# Fitting a nanobody to a Pseudomonas metallopeptidase-family protein

A loop tyrosine, offering both a broad aromatic ring and a backbone open to hydrogen bonding, is the landmark of this site. It belongs to our target, an M10 family metallopeptidase C-terminal domain-containing protein from Pseudomonas, of which the sequence here may be one domain. The binder is a 113-residue nanobody.

Target: LRGGGGADVFVYDKASDSTVANADLITDFVSGRDRIDLTGLSQDTRTQLRLVHAYTGRAGDTVVRFNAYSNRYFVAIDLTGDGQTDFLLKSTRVIRPQDISGLTTSRYASG

Starting nanobody: EVQLVESGGGVVQPGGSLRLSCVASRISPDSIGDAWYRQTPGNQRDWLATIQRDGTAGYADSVKGRFTVSRDNAKNTVYLQMNSLRPEDTALYYCRDNISSYWGQGTLVTVSS

Structure prediction before any mutation:
Amino acid sequence: LRGGGGADVFVYDKASDSTVANADLITDFVSGRDRIDLTGLSQDTRTQLRLVHAYTGRAGDTVVRFNAYSNRYFVAIDLTGDGQTDFLLKSTRVIRPQDISGLTTSRYASG
Amino acid sequence: EVQLVESGGGVVQPGGSLRLSCVASRISPDSIGDAWYRQTPGNQRDWLATIQRDGTAGYADSVKGRFTVSRDNAKNTVYLQMNSLRPEDTALYYCRDNISSYWGQGTLVTVSS
């Protein structure tokens, strides 16, 4: 996906909007300017999305990291709490947690 | 599909140790890591630990301090070191990457005197 030249908001309302099998790839994301809006996804799934370093078996665990094997930046979410990625968004450019609406960045989220 | 094969299970006494192995035939580029689970008859599989490809690990409270997950990326292998084993750790143990929908056969761990 390309968001164009200005500040863009990439909106995700349902888990099916970007699955592991059919993950979106954003190719022109600009951290600090563009946003990922996951508030709809959080509301639709009734799941509070929480930033974690690694999945903890709780629904809403969200990992935001560079994946060196694929050379892509990931936003990956375990929506059901079984340690599996149920939502996956990819980017060729860095996405930082502060770029994401609907994500809780508590410093104690995973312990 | 990526298939992971578990091994290393056996019978040990309470307080004993075992190391389980999980070998992948290939790595999915979409995976961020692998996880260990266990299952007792009549119950759902419980998540135990996750290890990401960069070595970052997380643990369930029930195994923190007793179990350690590690990986050898050159061998596509993930390990679960289980120490201070208790009878309640008796289960069929599984590994799975975080994007696979398939379960392997698992490896049985029995902790009994």
């Amino acid at each position: 996906l390309r968001g164009g030249g200005g500040a863009d908001v990439f909106v995700y309302d349902k888990a099916s909007d970007s699955t592991v099998a059919n993950a979106d790839l954003i190719t022109d994301f600009v951290s600090g300017r563009d946003r990922i809006d996951l508030t709809g996804l959080s509301q639709d799934t009734r799941t509070q999305l929480r930033l974690v370093h690694a999945y903890t078996g709780r629904a809403g665990d969200t990992v935001v990291r560079f994946n060196a094997y694929s050379n892509r930046y990931f936003v990956a979410i375990d929506l059901t709490g079984d340690g599996q990625t149920d939502f996956l968004l990819k980017s060729t450019r860095v996405i930082r947690p502060q770029d994401i609406s609907g994500l809780t960045t508590s410093r104690y989220a995973s312990g | 599909e990526v298939q992971l094969v578990e091994s290393g299970g056996g019978v040990v006494q309470p307080g004993g140790s075992l190391r389980l192995s999980c070998v992948a035939s290939r790595i999915s580029p979409d995976s961020i890591g692998d996880a260990w689970y266990r299952q007792t008859p009549g119950n759902q599989r419980d998540w135990l630990a996750t290890i990401q490809r960069d070595g970052t690990a997380g643990y369930a409270d029930s195994v923190k301090g007793r179990f350690t997950v590690s990986r050898d990326n050159a061998k596509n292998t993930v390990y679960l070191q289980m120490n201070s084993l208790r009878p309640e750790d008796t289960a069929l143990y599984y590994c799975r990457d975080n994007i696979s929908s398939y379960w392997g056969q698992g490896t049985l761990v029995t902790v009994s005197s």

Numbering runs sequentially along each chain and follows no antibody scheme. The tyrosine is target Y55, and near it the target's strands present hydrophobic V63 and F74 and positively charged R65 and K90. Every structure and outcome here is a computed prediction, with no laboratory measurement behind it. Each trial mutates the best nanobody so far, called the reference, and is judged against it.

## Trial 1: I32→V

Q: Binder I32, in CDR1, rests against target Y55, V63 and F74. Is I32→V worth synthesizing if we want tighter binding?

A: No, it is predicted to bind far worse. The variant cannot be placed reliably on the target, so its contacts are unknown. Valine is one carbon smaller and may underfill this hydrophobic patch.

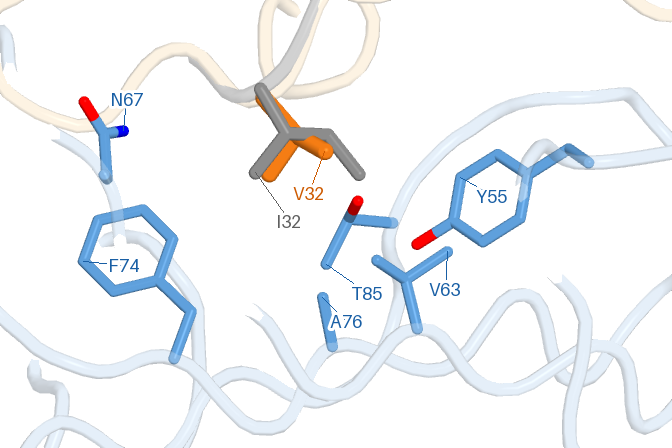
I32→V, with the old side chain gray, the new one orange, and target residues including Y55, V63 and F74 blue. The close-ups each come from a single predicted structure, whose polar contacts are dashed; the description keeps to bonds found in a majority of the models.

## Trial 2: Q52→M/N98→L

Q: In CDR2, Q52 touches target A54 and hydrogen-bonds to the target's H53 backbone; in CDR3, N98 pairs backbones with target T85. If Q52→M/N98→L were the only difference, would binding remain the same?

A: No, predicted binding rises greatly, and this becomes the reference. M52 lies against target A54, V63 and R65, while L98 reaches target Y55 and still bonds to T85 through its backbone. Binder I32 gives up target Y55 and V63. Burying more nonpolar surface probably helps, though neither mutation can be credited alone.

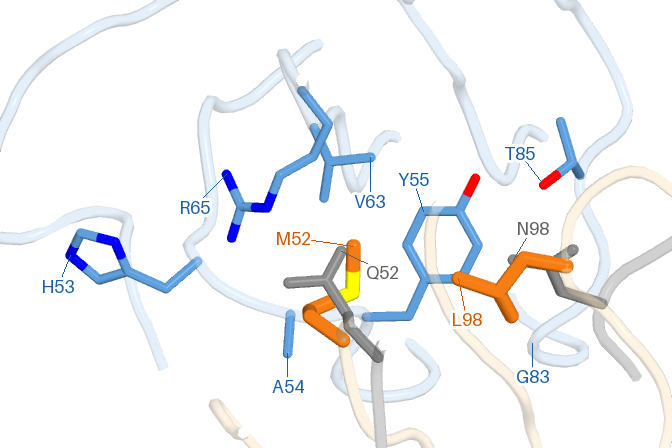
Q52→M/N98→L beside target A54, Y55, V63, R65 and T85.

## Trial 3: T56→V/L98→P

Q: The binder's T56, in CDR2, touches target H53, and its L98 meets target Y55 and T85. Does T56→V/L98→P make it bind better?

A: No, modelled binding is far worse. V56 still touches H53, while P98 keeps a backbone bond with T85 but trades Y55 for target Q84. Proline's short, rigid ring is a plausible cause, although this pair cannot settle that.

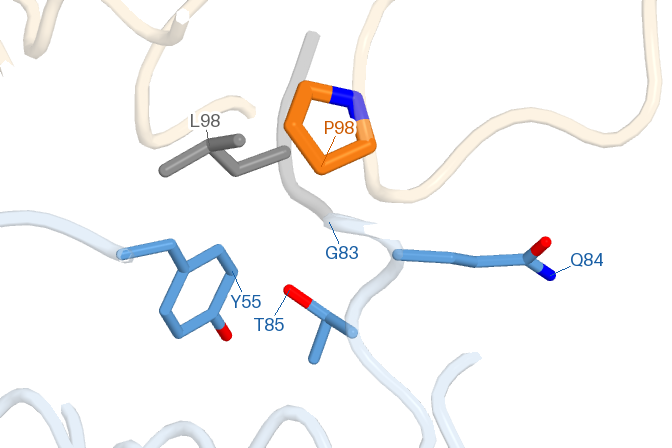
L98→P beside target Y55, G83, Q84 and T85.

## Trial 4: I32→Y/I99→F

Q: Binder I32 now contacts target R65 and F74, and CDR3's I99 contacts target F74, T85 and L88. Should we consider I32→Y/I99→F a downgrade?

A: Yes, it is a predicted downgrade. Y32 hydrogen-bonds to target R65 and touches N67 and F74, while F99 adds target A76. Binder I27 and D30 lose their contacts with target Y69 and F74, respectively. The new rings may crowd the space around F74 and shift CDR1.

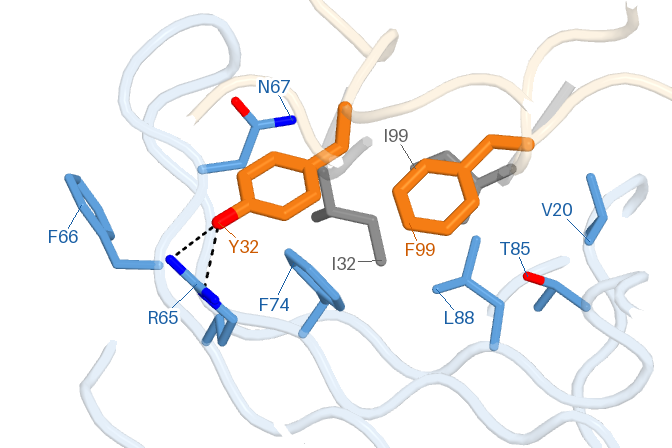
I32→Y/I99→F beside target R65, N67, F74, T85 and L88.

## Trial 5: T56→V

Q: Binder T56 sits against target H53. Would T56→V alone make binding worse or better?

A: Better, by prediction, and the mutation joins the reference. V56 keeps the H53 contact. Elsewhere, framework Y37 gains hydrogen bonds to target Q84 and the D82 backbone, and binder I99 reaches target V20. Replacing a hydroxyl with a methyl may suit the face of the histidine ring. The result also points to proline as the problem in trial 3.

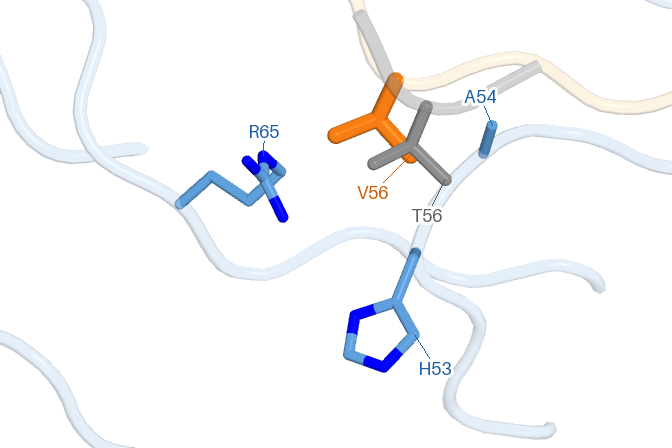
T56→V beside target H53, A54 and R65.

## Trial 6: G58→L/R96→K

Q: CDR2's G58 only grazes target A54 and Y55, while CDR3's R96 leans on target Q84. How does G58→L/R96→K fare against the reference?

A: It is predicted to fare worse. L58 meets target A54 and K96 meets target G83 and Q84, but binder Y37 loses its hydrogen bond to Q84. Leucine may be too bulky, or lysine may support that polar cluster less well than arginine.

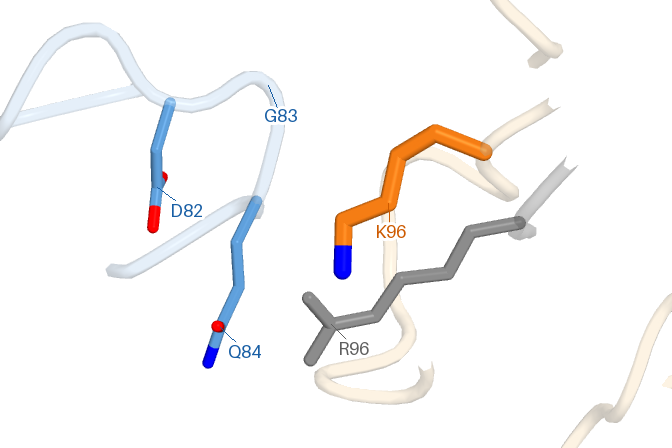
R96→K beside target D82, G83 and Q84.

## Trial 7: I99→V

Q: Binder I99 touches target V20. Is I99→V worth making for tighter binding?

A: Probably not; computed binding looks unchanged, and I99 stays. V99 holds on to V20 and also touches target T85, so a smaller branched hydrophobic side chain apparently does the same job.

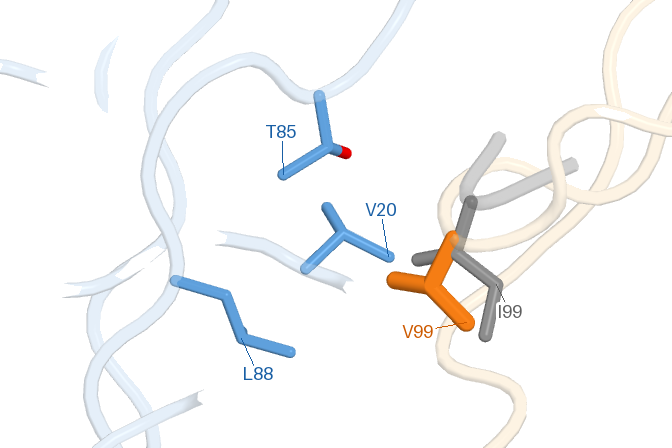
I99→V beside target V20, T85 and L88.

## Trial 8: T50→W

Q: In CDR2, T50 lies against target Y55. With T50→W as the only change, would binding remain the same?

A: No, it is predicted to fall sharply. W50 contacts target A54 and Y55, but binder M52 loses target A54 and V63, and binder P29 loses its backbone bond to target N67. The large indole seems to push a useful neighbour aside.

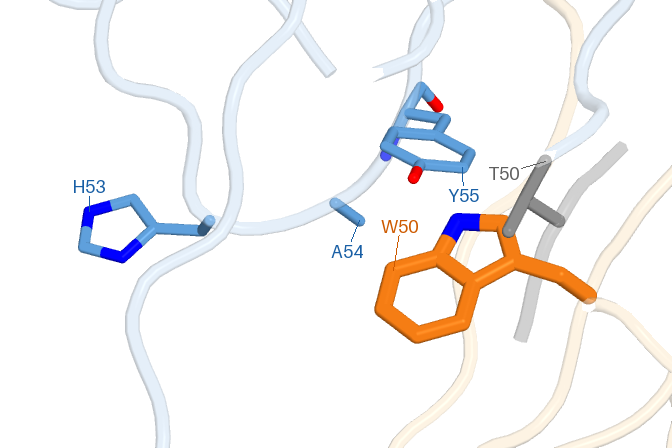
T50→W beside target H53, A54 and Y55.

## Trial 9: L98→P/I99→V

Q: Binder L98 touches target Y55 and bonds through its backbone to T85, while binder I99 touches target V20. Does L98→P/I99→V improve binding?

A: No, predicted binding is far weaker. V99 keeps V20, but P98 again leaves Y55 for target Q84 and retains only part of the bonding to T85. Since I99→V alone is neutral, proline is the likely cause: it lacks both leucine's reach and a backbone NH to donate.

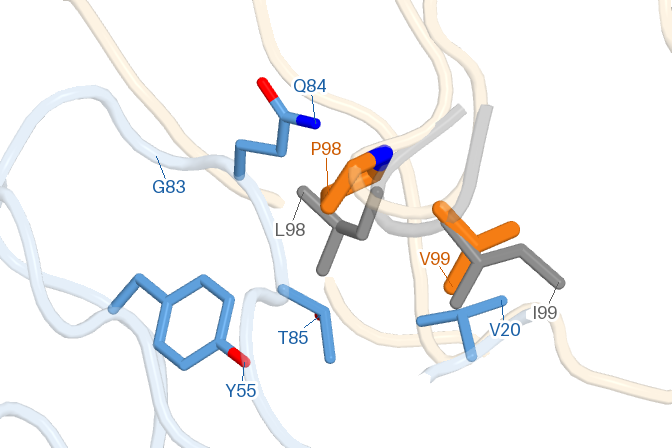
L98→P/I99→V beside target V20, Y55, Q84 and T85.

## Trial 10: R53→K

Q: CDR2's R53 rests on target Y69. Should R53→K count as a downgrade from the reference?

A: No, the prediction is essentially a lateral move, and R53 stays. K53 also rests on Y69, and binder P29 picks up target S70. Either long, positive side chain seems able to lie along the ring.

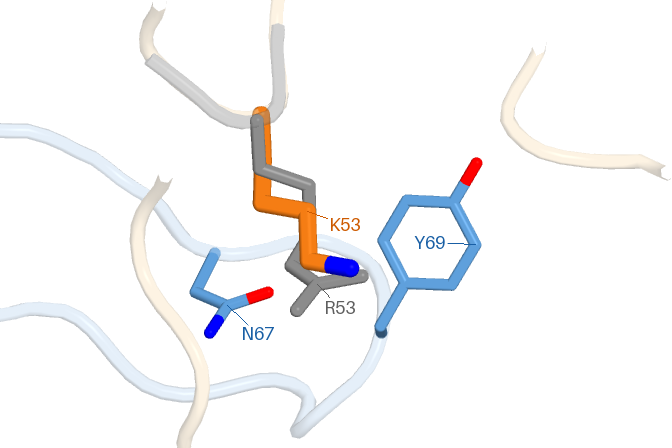
R53→K beside target N67 and Y69.

## Trial 11: D30→W/D54→W

Q: CDR1's D30 forms a salt bridge with target K90, as CDR2's D54 does with target R65. Would D30→W/D54→W make binding worse or better?

A: Far worse, as modelled. W30 touches target R72 and K90, while W54 spreads over target V63, R65 and F74 and bonds to the H53 backbone. The added surface apparently cannot repay the lost charge pairing, though we cannot divide the damage between the positions.

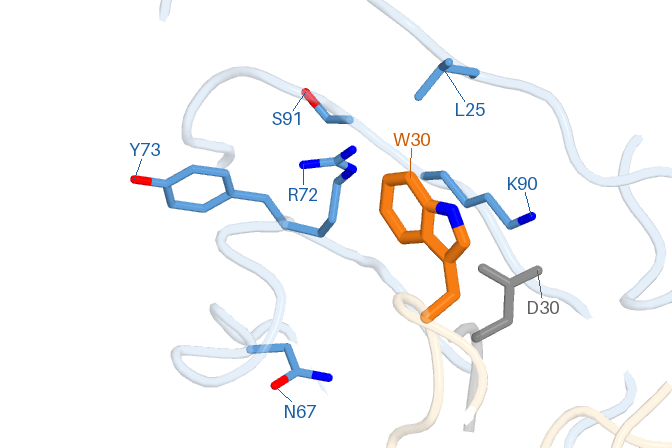
D30→W beside target N67, R72, Y73 and K90.

## Trial 12: R53→L/D97→L

Q: Binder R53 contacts target Y69, and CDR3's D97 just brushes target Q84. How does R53→L/D97→L compare with the reference?

A: It is predicted to fare about equally, and neither mutation is kept. L53 contacts target N67 in place of Y69, and L97 stays at the fringe of Q84. Neither original residue forms a salt bridge with the target, which may explain why these charges can go.

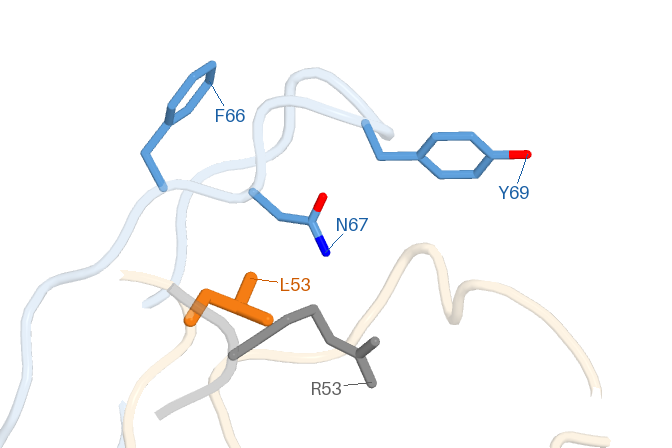
R53→L beside target F66, N67 and Y69.

## Trial 13: T50→I/D54→R

Q: Binder T50 touches target Y55, and binder D54 pairs with target R65. Is T50→I/D54→R worth synthesizing for a tighter grip?

A: No, it is expected to bind far worse, and no dependable bound arrangement emerges. Arginine would put a positive charge opposite R65, and isoleucine might crowd Y55. Either or both could be responsible.

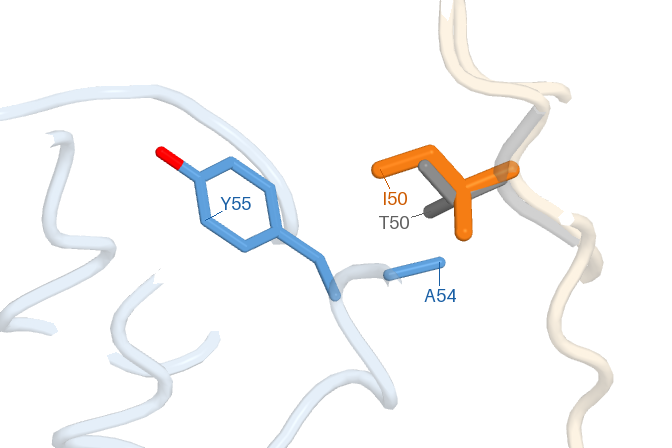
T50→I, laid onto the earlier design's pose, beside target A54 and Y55.

## Trial 14: D54→G/V56→I

Q: Binder D54 bridges to target R65, and binder V56 touches target H53. Would binding stay the same with D54→G/V56→I?

A: No, computed binding drops steeply. I56 still meets H53, but G54 scarcely reaches R65. Farther off, binder Y37 loses its bonds to target D82 and Q84, and binder R96 leaves Q84. The missing salt bridge is the leading suspect, since every variant lacking D54 fares badly, although each carries a second mutation.

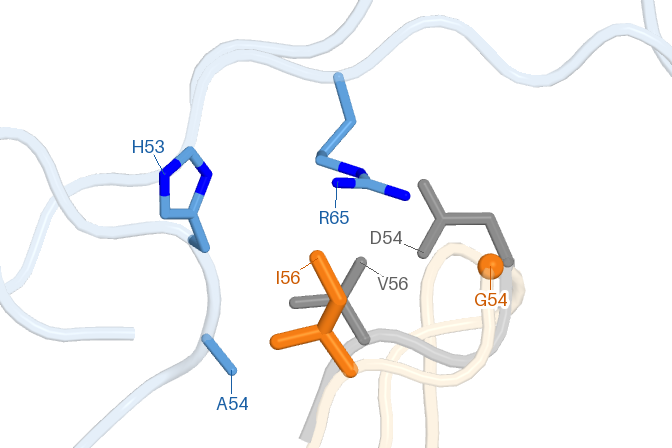
D54→G/V56→I beside target H53, A54 and R65.

## Trial 15: I99→R

Q: Binder I99 makes a nonpolar contact with target V20. Does I99→R make the nanobody bind better?

A: No, it is predicted to bind worse. R99 touches target V20 and L88 and bonds to the V20 backbone, but it also comes close to target K90. Binder M52 loses target V63, and binder L98 loses a bond to target T85. Repulsion from K90 probably outweighs the new hydrogen bond.

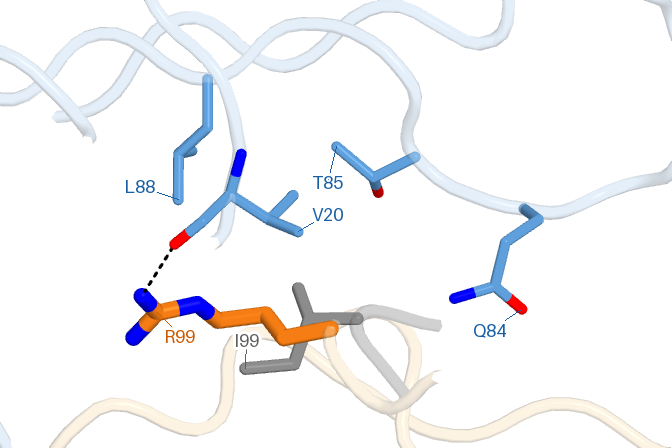
I99→R beside target V20, Q84, T85 and L88.

## Trial 16: I32→W

Q: In the reference, binder I32 sits against target F74. Should we regard I32→W as a downgrade?

A: Yes, a large one in the prediction. W32 spans target Y55, F74 and A76, but binder T50 leaves Y55, and binder Y37 and L98 lose bonds to the backbones of target D82 and T85. With valine also faring badly, and tyrosine part of a losing pair, this position seems to need something close to isoleucine's size.

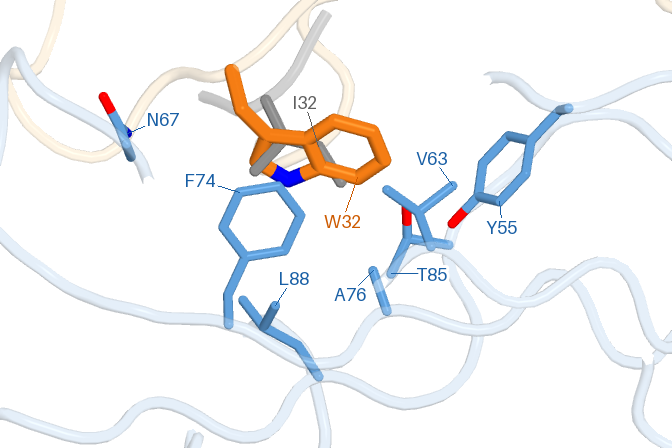
I32→W beside target Y55, V63, F74, A76 and T85.

## Trial 17: S28→G

Q: CDR1's S28 has no lasting contact with the target. Would S28→G make binding worse or better?

A: Neither, according to the prediction, so S28 stays. Glycine makes no regular contact either, and any added flexibility appears to matter little here.

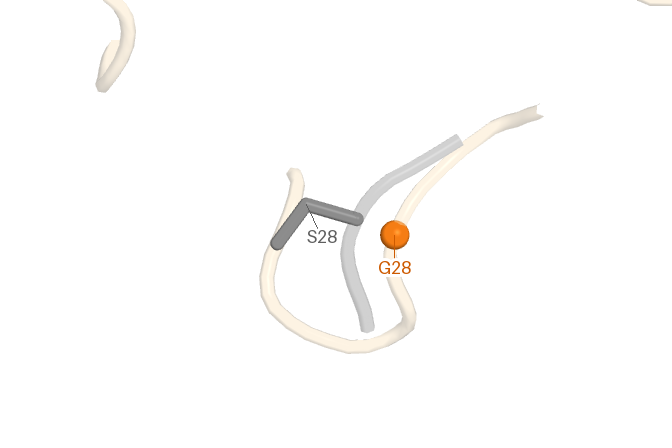
S28→G, with no target residue near enough to be drawn.

## Trial 18: G58→A

Q: Binder G58 skims target A54 and Y55. How does G58→A fare against the reference?

A: It is predicted to fare better, and it becomes the reference. A58 lightly brushes target A54, Y55, T56 and G111, contacts too faint to explain the gain by themselves. A methyl may fill a small gap or steady the backbone, where the leucine of trial 6 may be too large.

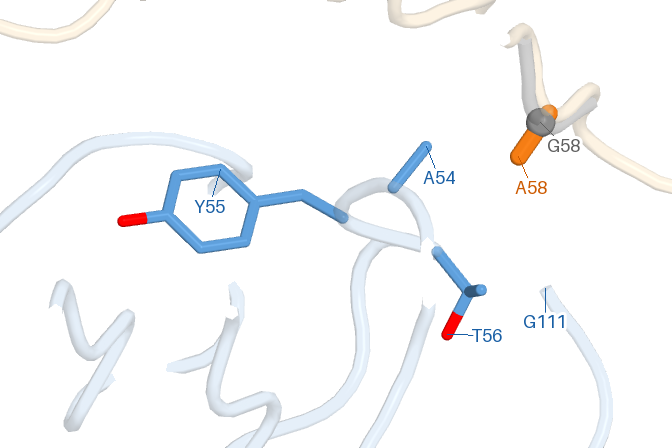
G58→A beside target A54, Y55, T56 and G111.

## Trial 19: A35→V/T50→R

Q: CDR1's A35 lies just within reach of target G83 and Q84, while binder T50 now both touches target Y55 and hydrogen-bonds to its backbone. Is A35→V/T50→R worth making for tighter binding?

A: No, predicted binding is far worse, and the complex is too uncertain to read contacts from. Both mutations add bulk where room may be scarce. Every larger replacement for T50 accompanies a large loss, though only tryptophan is tested alone.

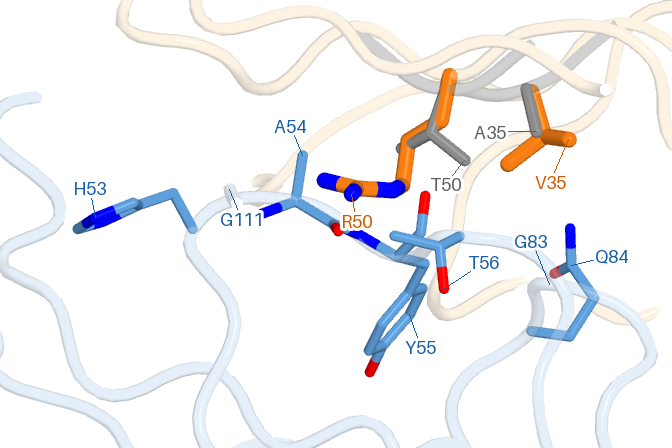
A35→V/T50→R, laid onto the earlier design's pose, beside target A54, Y55, G83 and Q84.

## The resulting design

The best design carries Q52→M/T56→V/G58→A/N98→L. It is predicted to bind far better than the starting nanobody, and its interface is modelled with confidence.

Final nanobody: EVQLVESGGGVVQPGGSLRLSCVASRISPDSIGDAWYRQTPGNQRDWLATIMRDGVAAYADSVKGRFTVSRDNAKNTVYLQMNSLRPEDTALYYCRDLISSYWGQGTLVTVSS

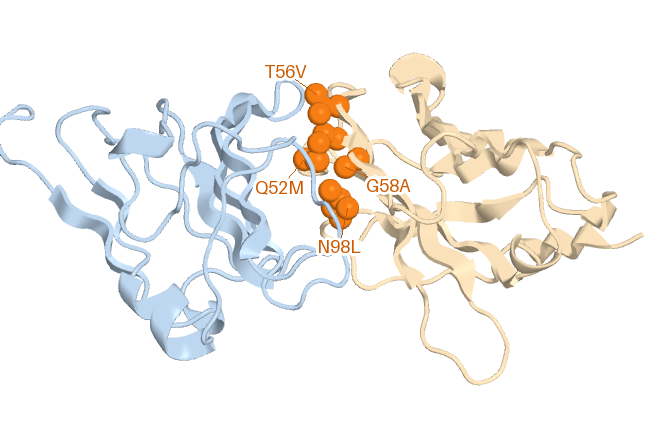
The whole final complex, with the target pale blue, the binder pale orange, and side chains that differ from the start as orange spheres.

## What does this target want from a binder?

The predictions favor moderately sized hydrophobic side chains around the target's H53–Y55 loop and the neighbouring strands. Binder M52 covers target A54 and V63, binder V56 meets target H53, binder L98 meets target Y55, and binder I32 meets target F74. Close to that loop, small residues do best: threonine at binder position 50 and alanine at 58. Position 99 accepts isoleucine or valine against target V20.

Around this core, the predictions favor keeping binder D30 and D54 opposite target K90 and R65, although neither is changed alone. They also favor preserving the hydrogen bonds from binder Y37 to the target's D82–Q84 loop, and from the L98 backbone to target T85. Binder positions 28, 53 and 97 tolerate the changes tried.

The changes to avoid, on this computed evidence, are proline at binder position 98, bulk at 50, shrinking or enlarging 32, a positive charge at 99, and giving up the salt bridges. A larger side chain here often gains contacts of its own while others are lost, so judge each mutation by the whole interface.